Fitting an antibody to a charged helical surface

How does an antibody grip a surface where charged side chains lie among hydrophobic ones? Every polar group it covers gives up water and needs a partner in return, while the nonpolar patches need a close fit. That is the problem posed by this site, made of helices and loops, on a bacterial DUF1801 domain-containing protein.

Target sequence: MSPAPQPHIPEVEAWFATTGDREPDLRAVDALIREHAPHLRPAMSGDMIGYGLIDYRPRSAKETRQLPILSLANQKRHMSLYACAVIDGEYVAELYADRLGSVSCGKSCIRFTRADRLDQAGLAEMLATIDERYARGDTLYG

Starting antibody Fv: VH: DVQLQESGPGLVKPSQSLSLTCTVTGYSITDALFLNWIRQFPGNKLEWMGYIGNQGYTQYNPSLKSRISITRDTSKNQFFLQLNSVTTEDTATYYCAIMRRRFDYWGQGTLVTVSA VL: DIVLTQSPTIMSVSPGEKVTLTCSASSSVDSNNFYWYQQKPGSSPKVWIYSASKLASGVPARFSGSGSGTSYSLTISSMEAEDAASYFCLQTSLDGWTFGGGTKLELK

The predicted pose of the binder on its target:
Amino acid sequence: MSPAPQPHIPEVEAWFATTGDREPDLRAVDALIREHAPHLRPAMSGDMIGYGLIDYRPRSAKETRQLPILSLANQKRHMSLYACAVIDGEYVAELYADRLGSVSCGKSCIRFTRADRLDQAGLAEMLATIDERYARGDTLYG
Amino acid sequence: DVQLQESGPGLVKPSQSLSLTCTVTGYSITDALFLNWIRQFPGNKLEWMGYIGNQGYTQYNPSLKSRISITRDTSKNQFFLQLNSVTTEDTATYYCAIMRRRFDYWGQGTLVTVSA
Amino acid sequence: DIVLTQSPTIMSVSPGEKVTLTCSASSSVDSNNFYWYQQKPGSSPKVWIYSASKLASGVPARFSGSGSGTSYSLTISSMEAEDAASYFCLQTSLDGWTFGGGTKLELK
């Protein structure tokens, strides 16, 4: 068995405490994100864990905002991994949709009911791809 | 311009291994998400053989999984096919391809004949 | 393995006619994982339609795709000489990617 991952900051740990029966699944996905996308630092982003904050200025906004490249959410009917990364004009989650397992994929949203429905190898490859491009300074938001 | 070029022996004897190289120019294979090998048999049937991802992960056609290997060399911008224990049924035109949803890049194909 | 069946093997069509090519799957395929490829003699295949209904880069607007589950089609609203080619369907899945056997579309 692998050693347990290091604890998150208190705000993220408190978020996990609110997730009930889904905590093991959410922690499993979080562990994969931390393992395969280590440059995407975690922090709370609203009601979600955000990974890899980037500066973003919406066309209608006067100010730059910080938005996460990945977000892990606990929602009413499912859990979600949001991947806002774009490569060559396509969302990475759509490019990897064939490799992610028995899950529902939208443009930037991977919906799952249990962590074991995700294909760990496909997810790991997607995460590592995003992390590598982030670390080398690529523009990842669209 | 992006170009892919297959190279390797055009004739292989049964029971030996088929080895092909795909050389890519105009595009870094470290940027390509899915590096594929596809073959086309006499009679035009296409078969996806497998791919290697830009992080080195592979997926293979289950019918070939016991005898196929796809590898890459990023320093040479090349990726490779090895198919072991070939028979005359492996005679086909072999393509390398970078496959994306909205577009793809394919080599011109190379005929490999398996014959005694 | 999901088997994709395309019939007929050859179809001859006059210029200006509407063309419909069909592909049926032995079990349900997610339409996001369904593709059409075009191949002309002497050339490698090219992606033509992705996600069942979306046109690949550079594909003329006279082409369209539709379908879900086990039944998919590619339609050409008005046949042109340059459309004469072989067309293959493809499904992608974790269990393996499979192509259909192809339909050769000829100009009368």

All structures here are predicted, and changes in binding are a model's judgment of those interfaces, not measurements. Numbering runs sequentially along each chain, and antibody residues are marked heavy or light. Each variant is built on and compared with the template, the best design so far.

Q: What happens with heavy Tyr27→Phe, Tyr51→Leu, Tyr57→Phe and Arg102→Glu together?

A: Predicted affinity falls sharply, and the template stays. No reliable binding pose emerges. In the template, heavy Tyr51 hydrogen-bonds to target Arg99, and heavy Arg102 forms a salt bridge with target Glu90. Leucine cannot make that hydrogen bond and glutamate would probably repel Glu90, but no single mutation can be blamed.

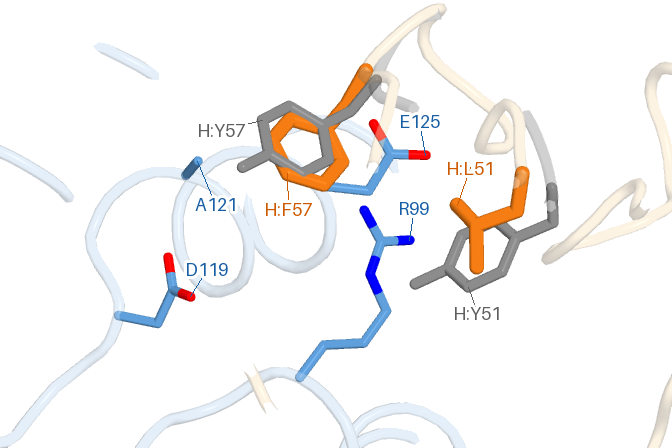
Heavy Tyr57→Phe and Tyr51→Leu near target Arg99, Ala121 and Glu125, with old side chains gray, new ones orange and target residues blue. In every panel, a dashed line is a polar contact in that particular model; some don't hold up in repeat predictions, and the text doesn't count them.

Q: What about heavy Tyr57→Phe, in CDR-H2, with light Ala52→Thr?

A: Predicted affinity rises, and both mutations enter the template. The ring at heavy 57 still lies against target Ala121 and Glu125 but trades Arg99 for Ala124, a small nonpolar patch that plausibly suits phenylalanine. Light 52 makes no lasting contact before or after, though light Asn33 and Leu94 gain contacts with target Asp98. The credit belongs to the pair.

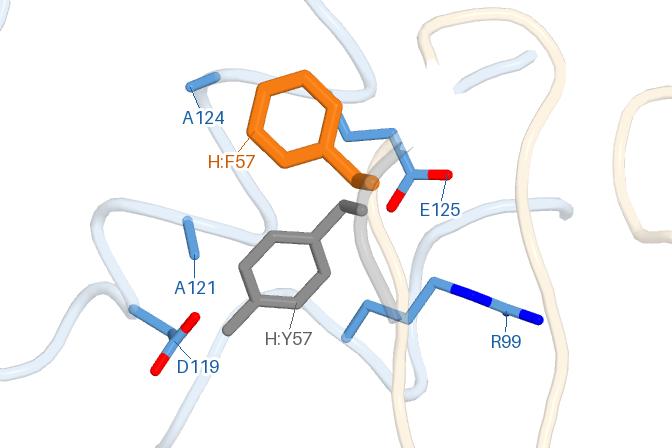
Heavy Tyr57→Phe beside target Arg99, Ala121, Ala124 and Glu125.

Q: How do heavy Asp31→Ser and Arg101→His fare?

A: This variant is expected to be a much weaker binder and is dropped. The model cannot place it with confidence. Heavy Asp31 had a salt bridge with target Arg136, and heavy Arg101 had one with target Glu90 while leaning on Leu95. Neutral serine and a shorter, mostly uncharged histidine probably cannot replace these pairings.

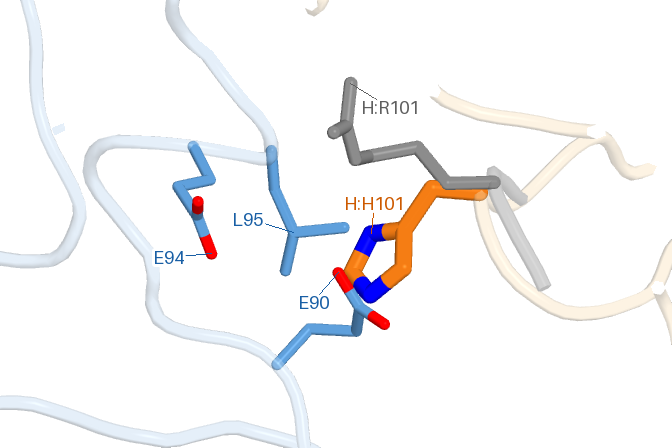
Heavy Arg101→His, laid onto the earlier design's pose, near target Glu90, Glu94 and Leu95.

Q: And light Trp97→Tyr, in CDR-L3?

A: It is predicted to boost binding and is kept. Tryptophan only grazed target Asp98 and Arg99, whereas tyrosine hydrogen-bonds to Arg99. A smaller ring tipped with a hydroxyl seems better matched to this charged spot.

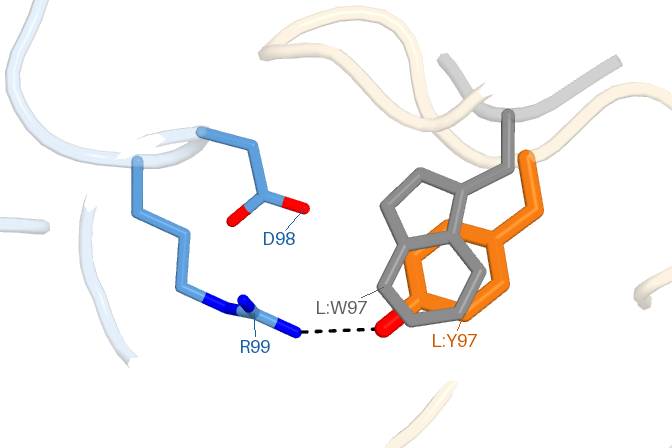
Light Trp97→Tyr beside target Asp98 and Arg99.

Q: What follows from heavy Phe57→Met with light Tyr50→Asn?

A: Predicted affinity is about the same, so the template stands. Methionine keeps target Ala121 and Glu125, swaps Ala124 for Gly122 and adds a backbone hydrogen bond with Glu125. Light 50, in the framework, stays clear of the target. A flexible nonpolar chain can apparently stand in for the ring.

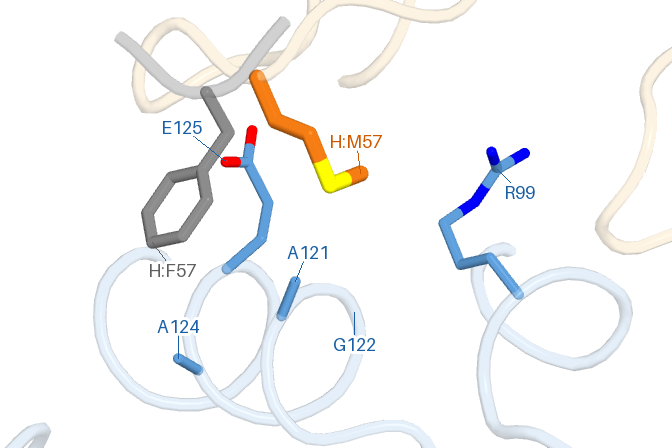
Heavy Phe57→Met near target Ala121, Gly122, Ala124 and Glu125.

Q: What does heavy Phe103→Lys do in CDR-H3?

A: It is expected to reduce affinity and is not kept. Phenylalanine just brushed target Asp88, and lysine finds no lasting partner. Nearby, heavy Arg100 loses its contacts with target Leu95 and the Ile87 backbone, suggesting that the ring helps shape the loop.

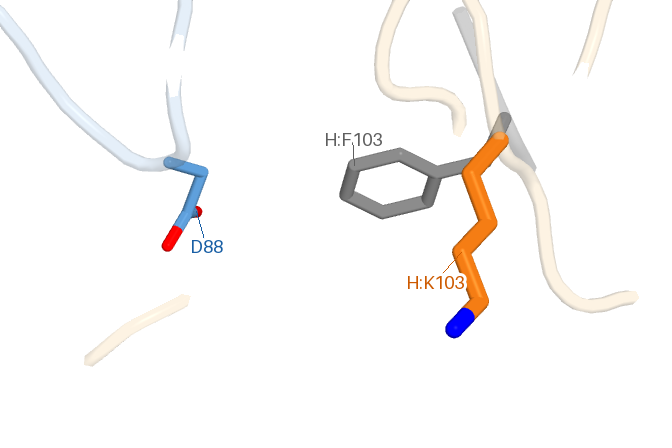
Heavy Phe103→Lys near target Asp88.

Q: What about heavy Phe34→Tyr, in CDR-H1?

A: Predicted affinity is far lower, and phenylalanine stays. It rested against target Tyr96 and Arg99. Tyrosine gives up Tyr96 and hydrogen-bonds to target Asp98 and the Leu95 backbone, while light Tyr97 loses its bond to Arg99. The new bonds may not repay the cost of burying a hydroxyl in a tight space.

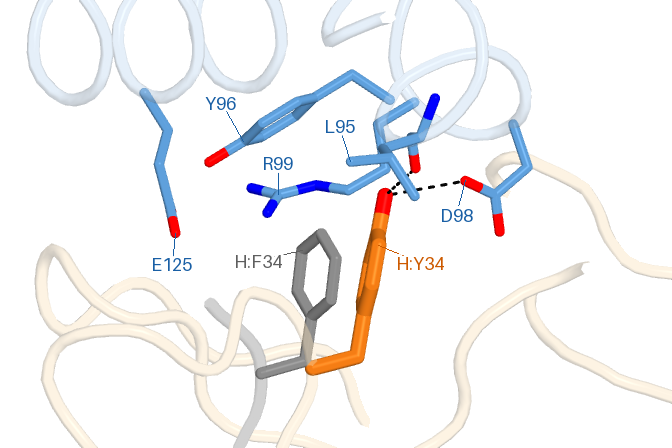
Heavy Phe34→Tyr among target Leu95, Tyr96, Asp98 and Arg99.

Q: How does the model judge heavy Asp31→Thr with Tyr51→Glu?

A: The pair is predicted to diminish binding and is set aside. Heavy Thr31 loses aspartate's salt bridge to target Arg136 and the backbone hydrogen bond with Arg133. Heavy Glu51 forms a salt bridge with target Arg99, but gives up tyrosine's packing there and its hydrogen bond to Glu125. The new charge pair apparently does not cover these losses.

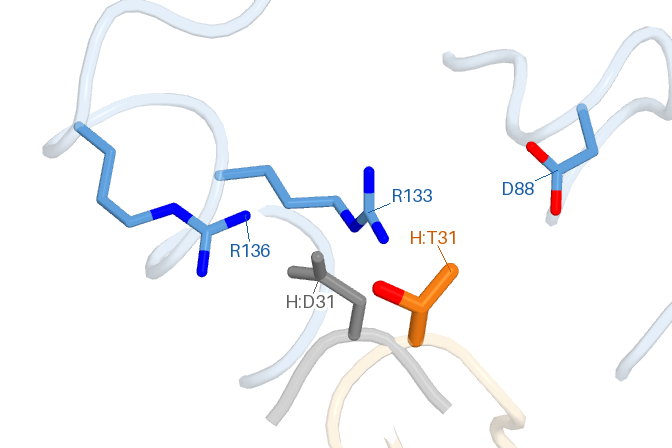
Heavy Asp31→Thr near target Asp88, Arg133 and Arg136.

Q: Now take heavy Leu33→His, Phe57→Met and Phe103→Leu with light Tyr97→Asn. What results?

A: Predicted affinity falls, leaving the template unchanged. Heavy His33 keeps leucine's contact with target Ile87, reaches Leu95 and hydrogen-bonds to Asp88 and Tyr96, while heavy Met57 sits as it did earlier. However, light Asn97 no longer reaches target Arg99, and heavy Arg100 loses its hold on target Ile87, Asp88 and Leu95. That echoes the previous replacement of heavy Phe103, though the cause is not isolated.

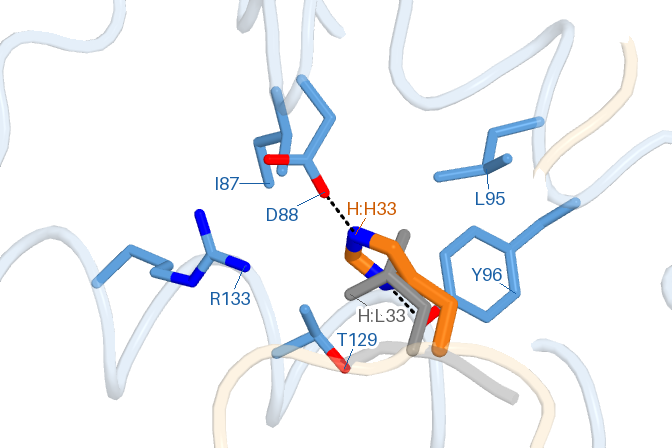
Heavy Leu33→His near target Ile87, Asp88, Leu95 and Tyr96.

Q: And heavy Leu33→Tyr alone?

A: Predicted affinity drops steeply, so leucine remains. It nestled against target Ile87, but with tyrosine no dependable pose is found. Since histidine could be seated here, the longer ring may simply lack room.

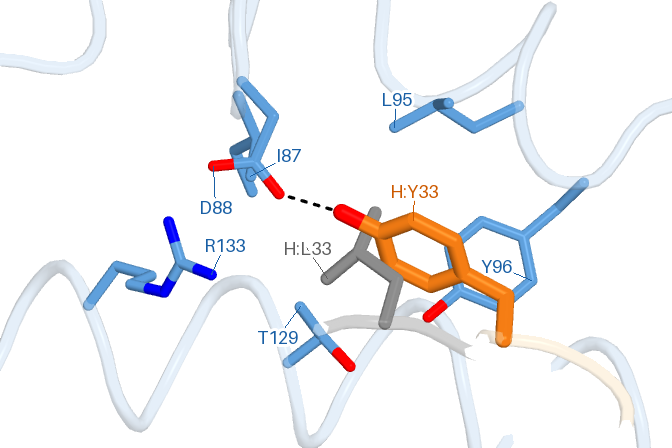
Heavy Leu33→Tyr near target Ile87, Leu95 and Tyr96.

Q: What comes of heavy Thr30→Pro, Asn54→Gly, Gln59→Tyr and Met99→Leu?

A: Together they are expected to enhance affinity, and all join the template. Heavy Gln59 had no lasting contact in the template, whereas tyrosine lies against target Arg99 and hydrogen-bonds to the backbone of Ala121 and Gly122. Heavy Gly54 exchanges asparagine's bond to target Thr129 for a backbone bond with Glu125. Heavy Pro30 loses a faint touch on target Glu132 and Arg136, and heavy 99 stays out of contact. The tyrosine's reach is an appealing explanation, but it is not tested alone.

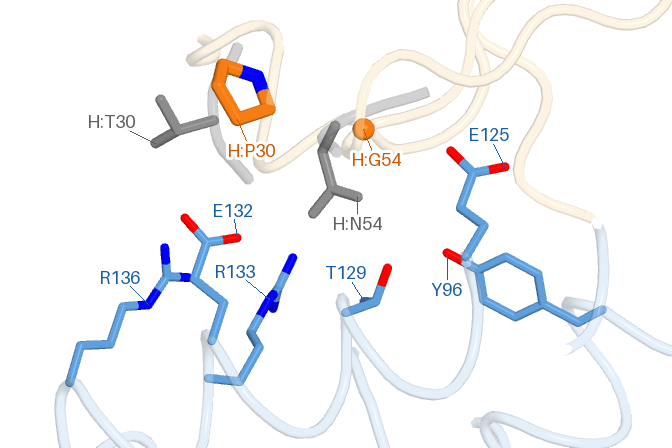
Heavy Asn54→Gly and Thr30→Pro near target Glu125, Thr129, Glu132 and Arg136.

Q: How does heavy Phe34→Tyr behave in this template?

A: Again the variant is expected to be a far weaker binder and is discarded. Phenylalanine sat against target Leu95 and Tyr96. Tyrosine retains Tyr96, touches Arg99 and once more hydrogen-bonds to the Leu95 backbone. These contacts hardly explain so large a loss, although a poorly accommodated hydroxyl would fit both results.

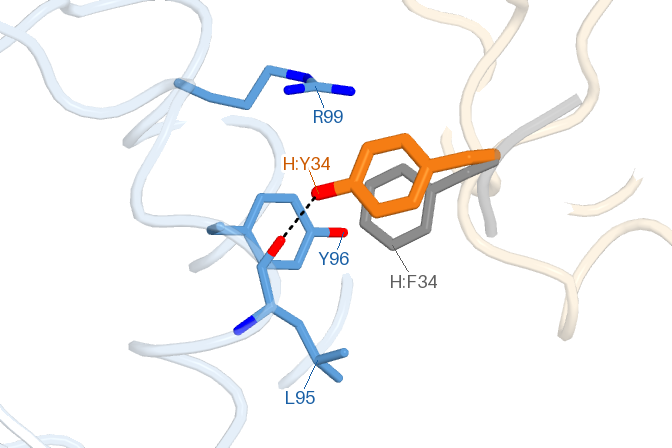
Heavy Phe34→Tyr beside target Leu95, Tyr96 and Arg99.

Q: What about shortening heavy 55 with Gln55→Asn?

A: Predicted affinity holds roughly level, and glutamine is retained. It stretched across target Glu125, Ala128 and Thr129 to hydrogen-bond with Glu132. Asparagine bonds closer in, to Thr129 and the Glu125 backbone, so this helix seems to offer partners for either length.

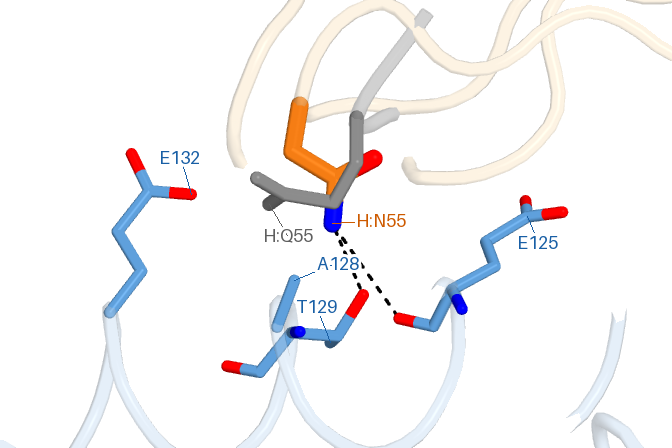
Heavy Gln55→Asn along target Glu125, Ala128, Thr129 and Glu132.

Q: And heavy Tyr27→Lys, in CDR-H1?

A: Predicted affinity is essentially unchanged, as is the template. Lysine turns a glancing contact with target Asp88 into a salt bridge. At the edge of an interface, competition from water may cancel such a gain.

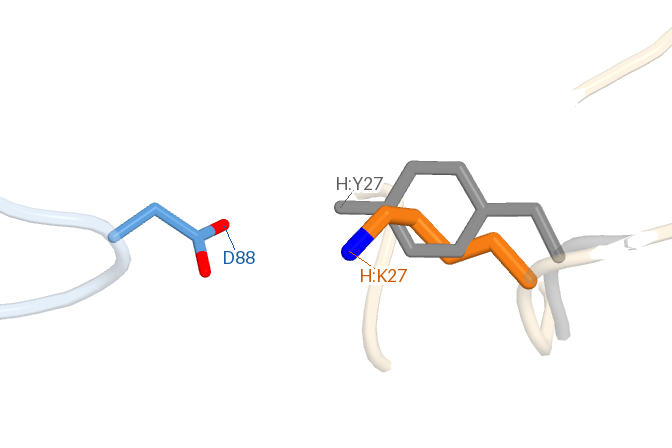
Heavy Tyr27→Lys near target Asp88.

The best design overall carries heavy Thr30→Pro, Asn54→Gly, Tyr57→Phe, Gln59→Tyr and Met99→Leu, with light Ala52→Thr and Trp97→Tyr. Its predicted affinity is far higher than the starting antibody's, and its interface is modelled with confidence.

Final sequence: VH: DVQLQESGPGLVKPSQSLSLTCTVTGYSIPDALFLNWIRQFPGNKLEWMGYIGGQGFTYYNPSLKSRISITRDTSKNQFFLQLNSVTTEDTATYYCAILRRRFDYWGQGTLVTVSA VL: DIVLTQSPTIMSVSPGEKVTLTCSASSSVDSNNFYWYQQKPGSSPKVWIYSTSKLASGVPARFSGSGSGTSYSLTISSMEAEDAASYFCLQTSLDGYTFGGGTKLELK

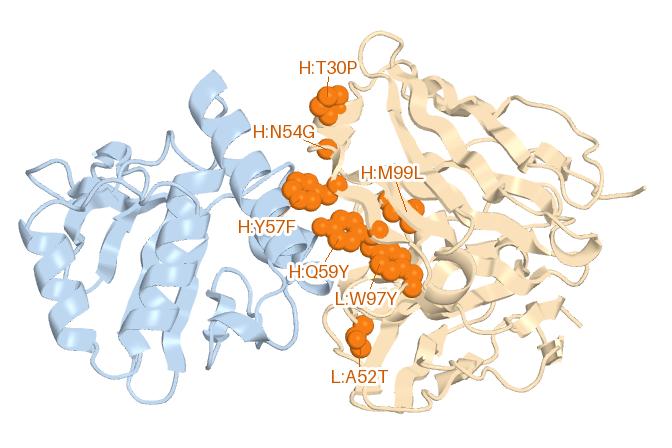
The final complex, with the target pale blue, the antibody pale orange and side chains that differ from the start shown as orange spheres.

What, then, does this target want? The predictions favor a nonpolar center, with heavy Phe34 against target Leu95 and Tyr96, flanked by matched charges: heavy Asp31 for target Arg136, and the arginines at heavy 100 to 102 for target Asp88 and Glu90. Around target Asp98 and Arg99 they favor tyrosines, most clearly at light 97, where the final model bonds to Asp98, and probably at heavy 51 and 59. Along the helix from target Ala121 to Glu132, they accept phenylalanine or methionine at heavy 57, glycine at heavy 54 and either amide at heavy 55.

They disfavor tyrosine at heavy 33 or 34 and lysine in place of heavy Phe103. Removing or reversing the paired charges also looks costly, though that evidence comes only from combined mutations. An added hydrogen bond or salt bridge does not by itself promise higher predicted affinity.